Target, a VOC family protein from Deinococcus: MKYGYTALFVESVYETIDFYERAFGFERGTILESGEYGELKTGSTTLAFTARSIVKTLSDVAFEPAALHKPAPPLELGMVTDSVDADFERAVAAGAVVVKPPENKTWGRVAYVRDNNGFLIEIVSHTTG

Starting antibody Fv, numbered sequentially along each chain: VH: EVQLQQSGPELVQPGASVKISCKTSGYSSTNLIIHWVKQSHGKSLEWIGGIVLSDGIKSYKQSFKDKATLTVDKSSSTAYMELNSLTSEDSAVYYCATTMLKYWGQGTLVTVSA VL: DILLTQSPAILSVSPGERVSFSCRASQSVDGLFHWFQQRINGSPRLLIEYASELASGIPSRFSGSGSGTDFTLTINSVESEDIADYYCQQFIQQPRTFGSGTKLEIK

This is the structural model for those sequences.
């Protein structure tokens, strides 16, 4: 068994992928024409998005949809970079909601934003020791 | 040391275009944003737009969207701003600056002759 | 657009005095707010980033404070080299905007 991908449940797959391209510079990967599922090219770990409408037909599972007016879901996506301030500035310019501006920690430089669906994003550089 | 070297002053006639260069050096980050800022004589600073050097994604203040065109040449680490259809109102010093406006070029004076 | 209102337009002080510069935003900027110095014939220089963090190479007599809509730049003991124009700037929302500036003069 392998951990293959994380899929976030979103209102619009196309809009979310467009946001991640503008905000973080990721290239889009496979996107189903139906708009039910799509992936980003994120390196070794696949980040994917599934339309909320199709999730209910597949699993019959109850879930709380993320939204900016709600508390962030209890997860974070870590975006590792050597350019925390530039990537934070880009994300804010694309419409990411600020949680915490760039700040030095003992383990690296870190900022926090929420994406267009309200998911928490950590923008981070780690101290290379 | 991060350095921004801008092209020299321009004296031009109304209706002409100018292209200002901003060569960057000494940065260690893989991503860089180059901003452009206008300062008319004796006045405050006005943001024109910005461009991401790595992929050319750009944004403009609405009032400059038809006046300014931002481009990059990644191979030479040079950003460009072209101003078109110049009028006397475009006479100003134009700056480039890095991410967060941390480091600034020396400025390029553009004078549009009456 | 977010309007930044700087006051006063001119500050005139003696060397060694404490001086404060005020900047008010038309809406909250959540600390995405910088202060700049511009000496005569010079390029702007970043002084304070994120409202309160001293930029690299800036003397400790400079400090920034404030949150939300009201921000203050302080020079604890003014020196003659501090003669300059001072600008506030926000970047939480495009377009980025600057205040109209405050000119510091030494008596």
């Amino acid at each position: 068994m392998k951990y293959g991908y994380t899929a976030l449940f979103v209102e619009s797959v196309y809009e979310t992928i467009d946001f991640y391209e503008r905000a973080f510079g990721f290239e889009r990967g496979t996107i189903l024409e139906s708009g039910e599922y799509g992936e980003l090219k994120t390196g070794s770990t696949t980040l994917a998005f599934t339309a909320r409408s199709i999730v209910k037909t597949l699993s019959d599972v109850a879930f709380e949809p993320a939204a900016l007016h709600k508390p962030a879901p209890p997860l974070e996506l870590g975006m590792v970079t050597d350019s925390v301030d530039a990537d934070f500035e880009r994300a804010v310019a694309a419409g990411a909601v600020v949680v915490k501006p760039p700040e030095n920690k003992t383990w690296g430089r870190v900022a926090y934003v929420r994406d267009n669906n309200g998911f928490l994003i950590e923008i981070v550089s780690h101290t290379t020791g | 040391e991060v350095q921004l070297q801008q092209s020299g002053p321009e004296l031009v006639q109304p209706g002409a275009s100018v292209k200002i260069s901003c060569k960057t050096s000494g940065y260690s980050s893989t991503n860089l944003i180059i901003h452009w800022v206008k300062q008319s004589h004796g006045k405050s600073l006005e943001w024109i737009g910005g461009i991401v050097l790595s992929d050319g994604i750009k944004s403009y203040k609405q009032s400059f969207k038809d006046k300014a065109t931002l481009t990059v040449d990644k191979s030479s680490s040079t950003a460009y701003m072209e101003l078109n259809s110049l009028t006397s109102e475009d006479s100003a010093v134009y700056y480039c600056a890095t991410t967060m406006l941390k480091y600034w070029g020396q400025g390029t004076l553009v004078t549009v002759s009456a | 657009d977010i309007l930044l209102t700087q006051s006063p337009a001119i500050l005139s002080v003696s060397p060694g005095e404490r001086v404060s510069f005020s900047c008010r935003a038309s809406q909250s900027v959540d600390g995405l707010f910088h202060w700049f110095q511009q000496r005569i014939n010079g390029s702007p220089r970043l002084l304070i980033e994120y409202a309160s963090e001293l930029a690299s190479g800036i003397p400790s007599r400079f400090s920034g404070s404030g949150s939300g809509t009201d921000f203050t730049l302080t020079i604890n003991s003014v020196e003659s080299e501090d003669i300059a124009d001072y600008y506030c700037q926000q970047f939480i929302q495009q377009p980025r905007t600057f205040g109209s500036g405050t000119k510091l003069e030494i008596k």

All structures and binding outcomes here come from computer prediction, and none has been measured.

## Step 1

Problem: We begin with H:I33L+L:L32E, where H: and L: mark the heavy and light chains and target residues have no prefix. H:I33 in CDR-H1 rests on helix residues A86, E89 and R90, while L:L32 in CDR-L1 meets F88, V92, V98 and P101. How does this pair look for binding?

Solution: Poor; predicted binding deteriorates sharply, and we keep the start as the parent sequence. No reliable pose emerges. A charge against that hydrophobic patch is plausibly costly, but either substitution could be responsible.

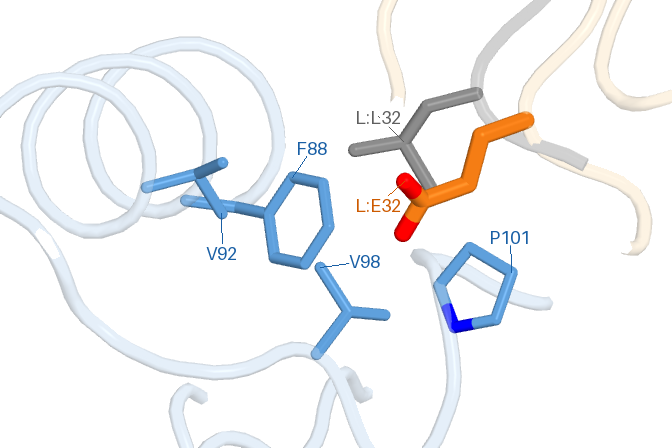
L:L32E is shown with the old side chain gray, the new one orange, and target residues F88, V92, V98 and P101 blue. Here and below, any dashes link polar atoms that lie close in one sampled model; only those that persist from model to model count as bonds in the text.

## Step 2

Problem: In CDR-H2, H:D55 forms a salt bridge with R90 and H:I57 leans on it. In CDR-L3, L:R96 pairs with E89. Is H:D55F+H:I57L+L:R96S worth synthesizing for tighter binding?

Solution: No, it is predicted to bind far worse. The antibody cannot be placed with confidence. Losing the charge pairing may contribute, though we cannot separate the three substitutions.

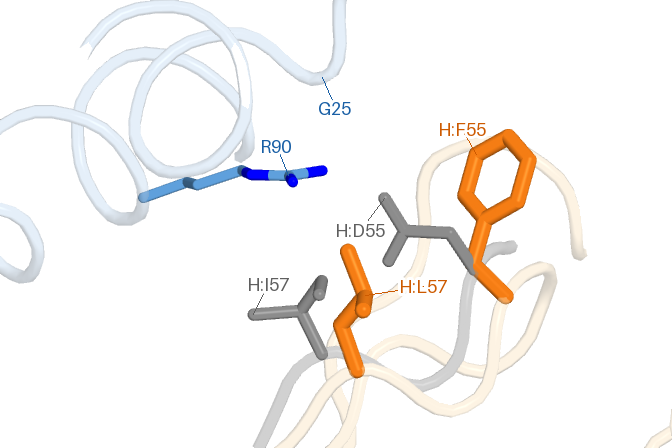
H:I57L and H:D55F are overlaid on the parent's pose near target G25 and R90.

## Step 3

Problem: L:Q94 in CDR-L3 lies against A93. Tighter or looser binding after L:Q94P?

Solution: Looser, the model says. Proline still touches A93, so the contacts do not explain the loss. Its ring may constrain the loop unfavorably.

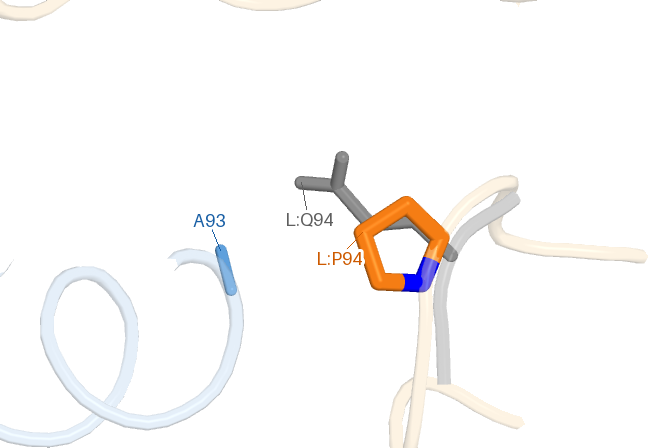
L:Q94P appears beside target A93.

## Step 4

Problem: Now take L:R96S alone, removing the arginine that pairs with E89. How does it look?

Solution: Unremarkable, with predicted binding about unchanged, so the parent sequence stays. Serine makes no lasting contact. H:T99 gains E89 and L:I92 gains V98, while H:M100 loses D85 and L:L32 loses V98 and P101. This salt bridge appears dispensable.

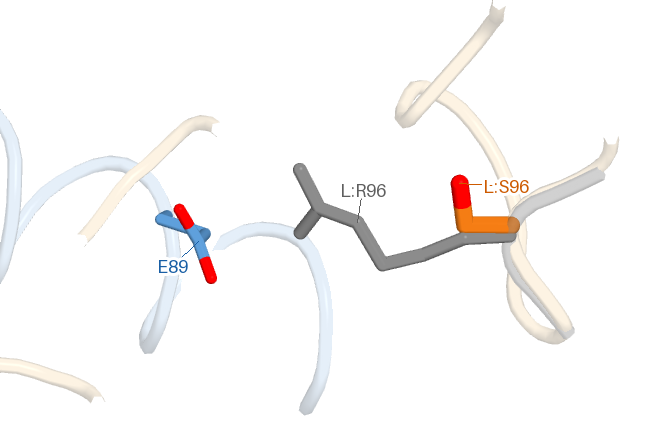
L:R96S is drawn with target E89.

## Step 5

Problem: H:I33V trims one carbon from the side chain lying on A86, E89 and R90. Is this variant worth making?

Solution: No, computed binding is far worse. The complex has no trustworthy pose, which suggests that the fit against the helix depends on isoleucine's full shape.

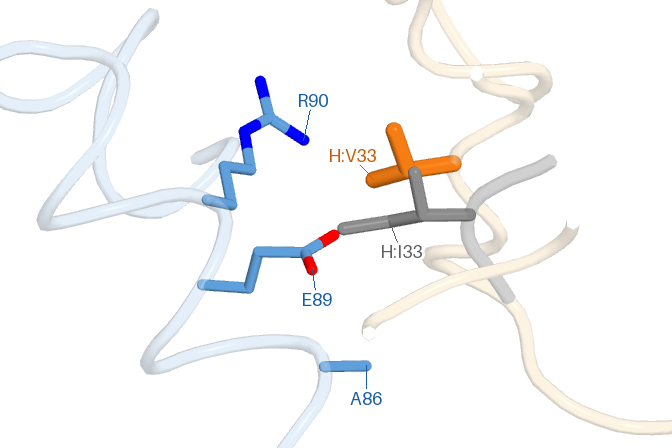
H:I33V is shown with target A86, E89 and R90.

## Step 6

Problem: H:S29 in CDR-H1 touches S83, L:E53 in CDR-L2 has no stable partner, and L:R96 pairs with E89. Tighter or looser after H:S29D+L:E53R+L:R96F?

Solution: Tighter by prediction, and this becomes the parent sequence. H:D29 still touches S83, L:R53 hydrogen-bonds to the P102 backbone, and L:F96 lies against E89. Neighbors adjust: H:T99 gains E89, for example, while H:I33 loses R90. The new hydrogen bond and aromatic packing may both help, but the gain belongs to the group.

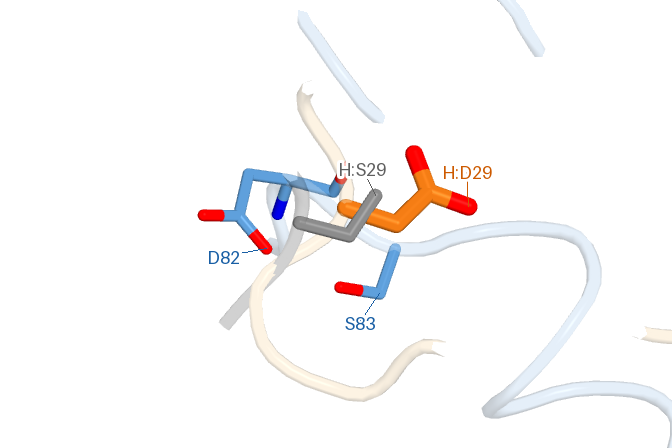
H:S29D appears near target D82 and S83.

## Step 7

Problem: H:D29 contacts S83, H:T99 in CDR-H3 sits against D85, A86 and E89, and L:F96 also meets E89. How does H:D29G+H:T99D+L:F96L look?

Solution: Poor; modelled binding falls steeply. H:G29 and H:D99 only graze the old partners, and L:L96 has no persistent contact. CDR-H1 finds new hydrogen bonds but loses those from H:T30 to D82 and S83. One likely factor is repulsion between the new aspartate and the acidic D85 and E89.

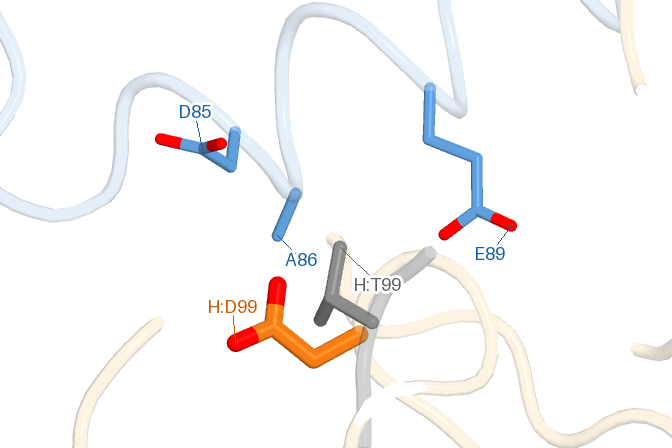
H:T99D is drawn with target D85, A86 and E89.

## Step 8

Problem: H:I33 rests on A86 and E89, and L:Y50 in CDR-L2 on P101 and P102. Would H:I33L+L:Y50A be worth synthesizing?

Solution: No, expect much weaker binding. No dependable pose is found. Alanine removes a ring well suited to proline packing, and leucine branches differently from isoleucine, so either could spoil the fit.

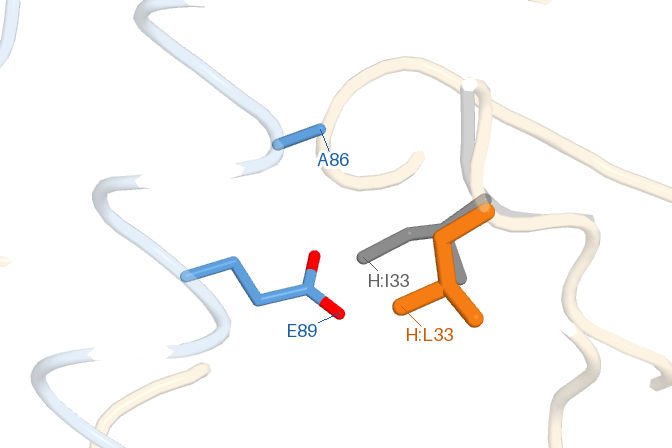
H:I33L is superimposed on the parent's pose beside target A86 and E89.

## Step 9

Problem: L:L32 contacts F88 and V98, and L:R53 bonds to the P102 backbone. Tighter or looser after L:L32P+L:R53E?

Solution: Much looser in the model. Neither new residue holds a contact, and H:T30 and H:N31 lose hydrogen bonds too. Proline probably cannot fill leucine's place, and a charged glutamate side chain cannot donate arginine's hydrogen bond.

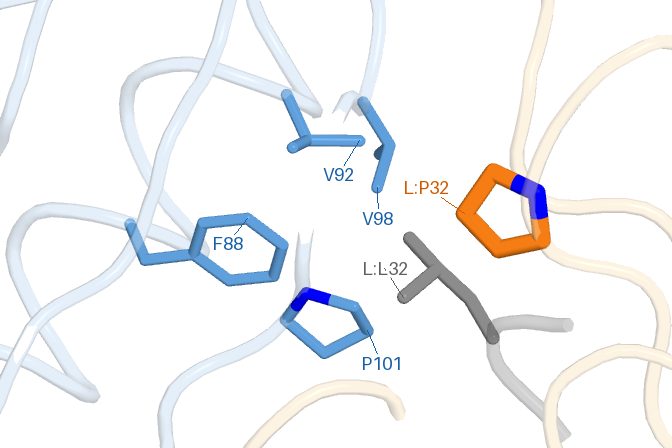
L:L32P appears with target F88, V92, V98 and P101.

## Step 10

Problem: H:D55Q replaces the salt-bridge partner of R90 with a neutral amide. How does that look for binding?

Solution: Poor; predicted binding weakens. The antibody adopts a different pose, with H:Q55 touching V98 and hydrogen-bonding to its backbone. We can infer that the charge pair helps orient the antibody.

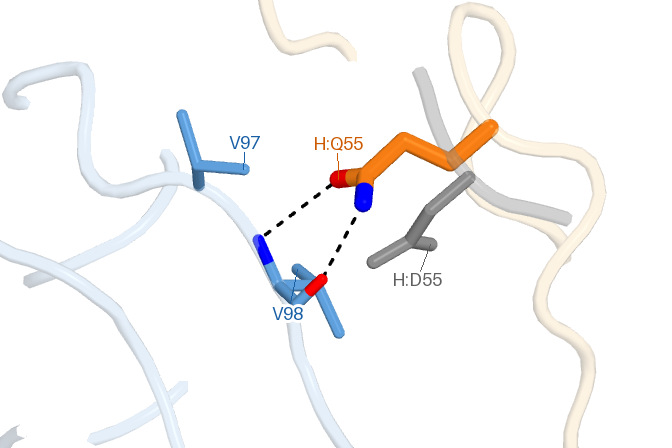
H:D55Q is shown near target V97 and V98, with the old binder laid onto the new pose.

## Step 11

Problem: H:M100 in CDR-H3 touches F88 and E89 and bonds to E89 through its own backbone. L:G31 in CDR-L1 has no regular contact. Is H:M100L+L:G31E worth making?

Solution: Yes, binding is predicted to improve, and we adopt it as the parent sequence. H:L100 keeps its hold on E89 and trades F88 for D85, while L:E31 reaches P101. Elsewhere, H:K102 forms a salt bridge with D85 and L:Y50 gains F88. Better packing may explain the gain, though neither substitution is tested alone.

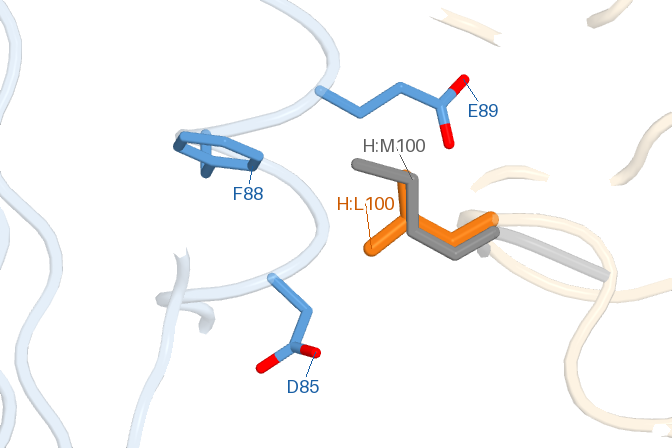
H:M100L is drawn with target D85, F88 and E89.

## Step 12

Problem: In CDR-H1, H:D29 touches S83, H:T30 hydrogen-bonds to D82 and S83, and H:N31 to S83 and D87. Tighter or looser after H:D29T+H:T30Q+H:N31H?

Solution: Far looser, as computed. Most contacts survive, and H:T29 even adds D82, but H:Q30 lacks threonine's side-chain bond to D82. That may matter, although the contacts hardly account for so large a drop.

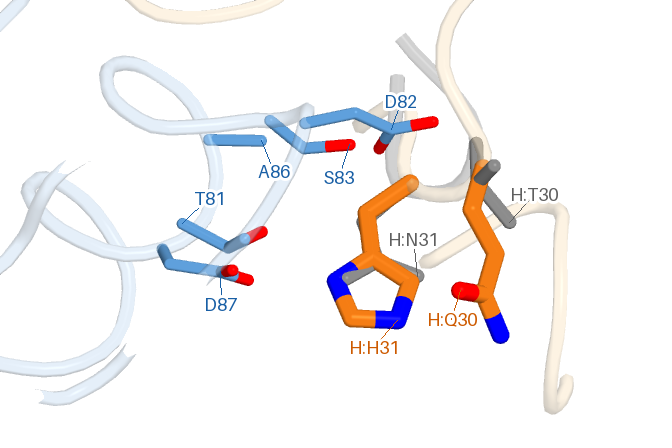
H:N31H and H:T30Q appear with target T81, D82, S83, A86 and D87.

## Step 13

Problem: H:I57 now only brushes R90. How does H:I57F look?

Solution: Promising: predicted binding improves, and the substitution joins the parent sequence. H:F57 lies against both R22 and R90. L:Q94 picks up A93, while H:K102 loses both its D85 salt bridge and a close approach to the like-charged R109. The broad ring probably suits the flat, positively charged ends of arginines.

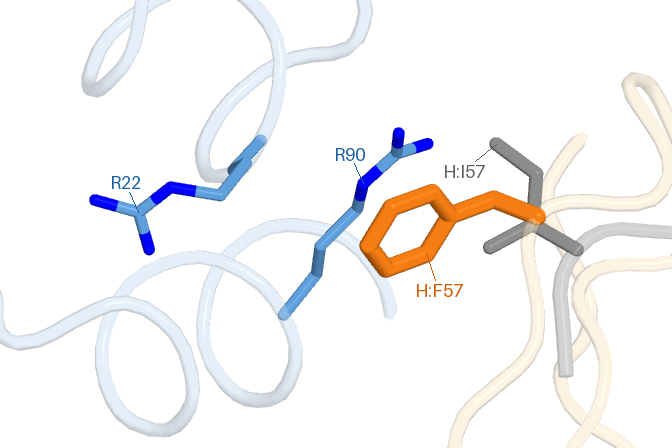
H:I57F is shown with target R22 and R90.

## Step 14

Problem: H:I33 sits on A86 and E89, nearby H:H35 hydrogen-bonds to E89, and L:F91 in CDR-L3 skims V92. Is H:I33R+H:H35F+L:F91M worth synthesizing?

Solution: No, the prediction is far weaker binding. No convincing pose remains. Arginine may crowd the helix, and phenylalanine cannot supply histidine's hydrogen bond, but the individual effects are unresolved.

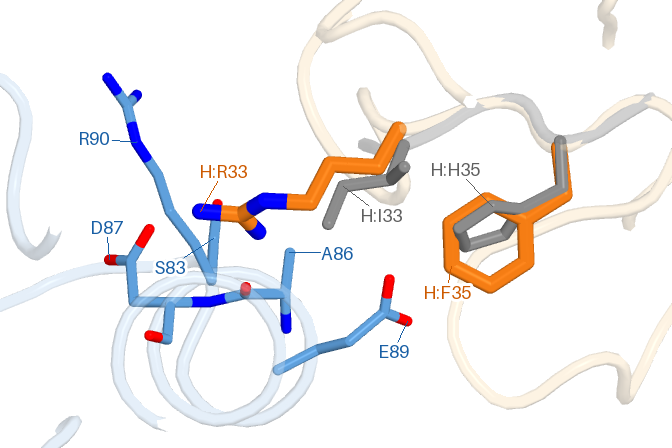
H:I33R and H:H35F are overlaid on the parent's pose near target S83, A86, D87, E89 and R90.

## Step 15

Problem: H:H35 bonds to E89, H:V52 in CDR-H2 grazes R90, and H:F57 covers R22 and R90. Tighter or looser after H:H35K+H:V52Q+H:F57L?

Solution: Much looser by prediction, so the parent sequence stands. H:K35 forms a salt bridge with E89 and H:Q52 meets R90, but H:L57 retains only R22. L:F96 also loses E89, and L:Q94 loses A93. The new charge pair apparently cannot make up for the lost packing.

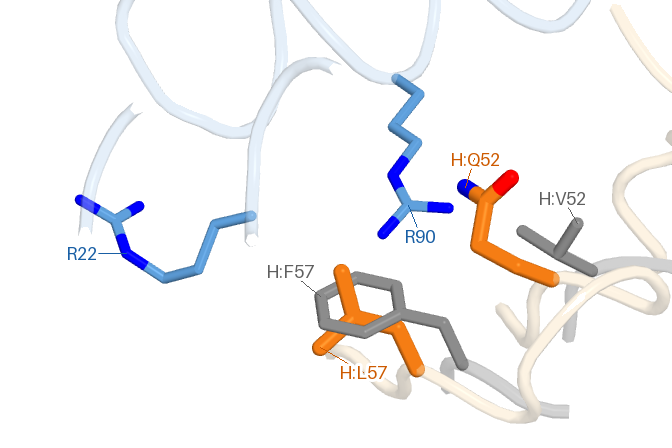
H:F57L and H:V52Q are drawn with target R22 and R90.

## What the target wants

The best design carries H:S29D+H:I57F+H:M100L+L:G31E+L:E53R+L:R96F. It is predicted to bind far better than the start, with a confidently modelled interface.

Its sequence: VH: EVQLQQSGPELVQPGASVKISCKTSGYSDTNLIIHWVKQSHGKSLEWIGGIVLSDGFKSYKQSFKDKATLTVDKSSSTAYMELNSLTSEDSAVYYCATTLLKYWGQGTLVTVSA VL: DILLTQSPAILSVSPGERVSFSCRASQSVDELFHWFQQRINGSPRLLIEYASRLASGIPSRFSGSGSGTDFTLTINSVESEDIADYYCQQFIQQPFTFGSGTKLEIK

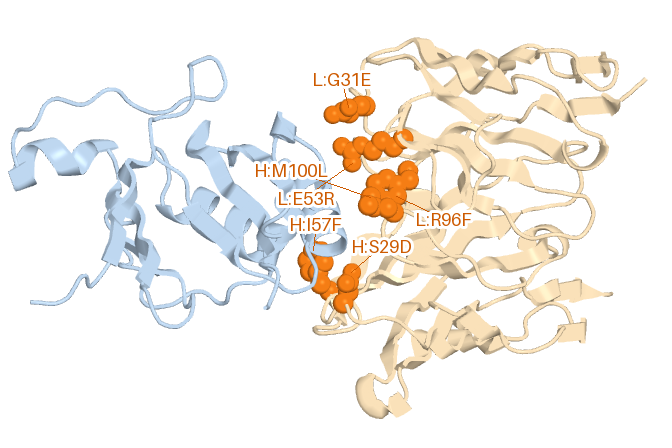
The final complex has the target pale blue, the binder pale orange, and side chains that differ from the start as orange spheres.

Along the target helix from D85 to A93, the predictions favor close packing by H:I33, H:T99, H:L100 and L:F96, with E89 receiving hydrogen bonds from H:H35 and the H:L100 backbone. E89 does not seem to need a salt bridge. R90 appears to benefit from one with H:D55, alongside an aromatic H:F57 that also reaches R22.

On the flanks, they favor the short polar H:T30 and H:N31 for bonding to D82, S83 and D87, hydrophobic L:L32 against F88 and V98, and the L:Y50 ring against P101 and P102. L:R53 adds a donor for the P102 backbone. These preferences rest on combined substitutions, so hold them more loosely.

The models most clearly disfavor shortening H:I33, replacing H:D55 with a neutral amide, and putting proline at L:Q94. With less certainty, they also argue against acids facing the hydrophobic patch or the D85 and E89 pair, and against trading good packing for a new salt bridge.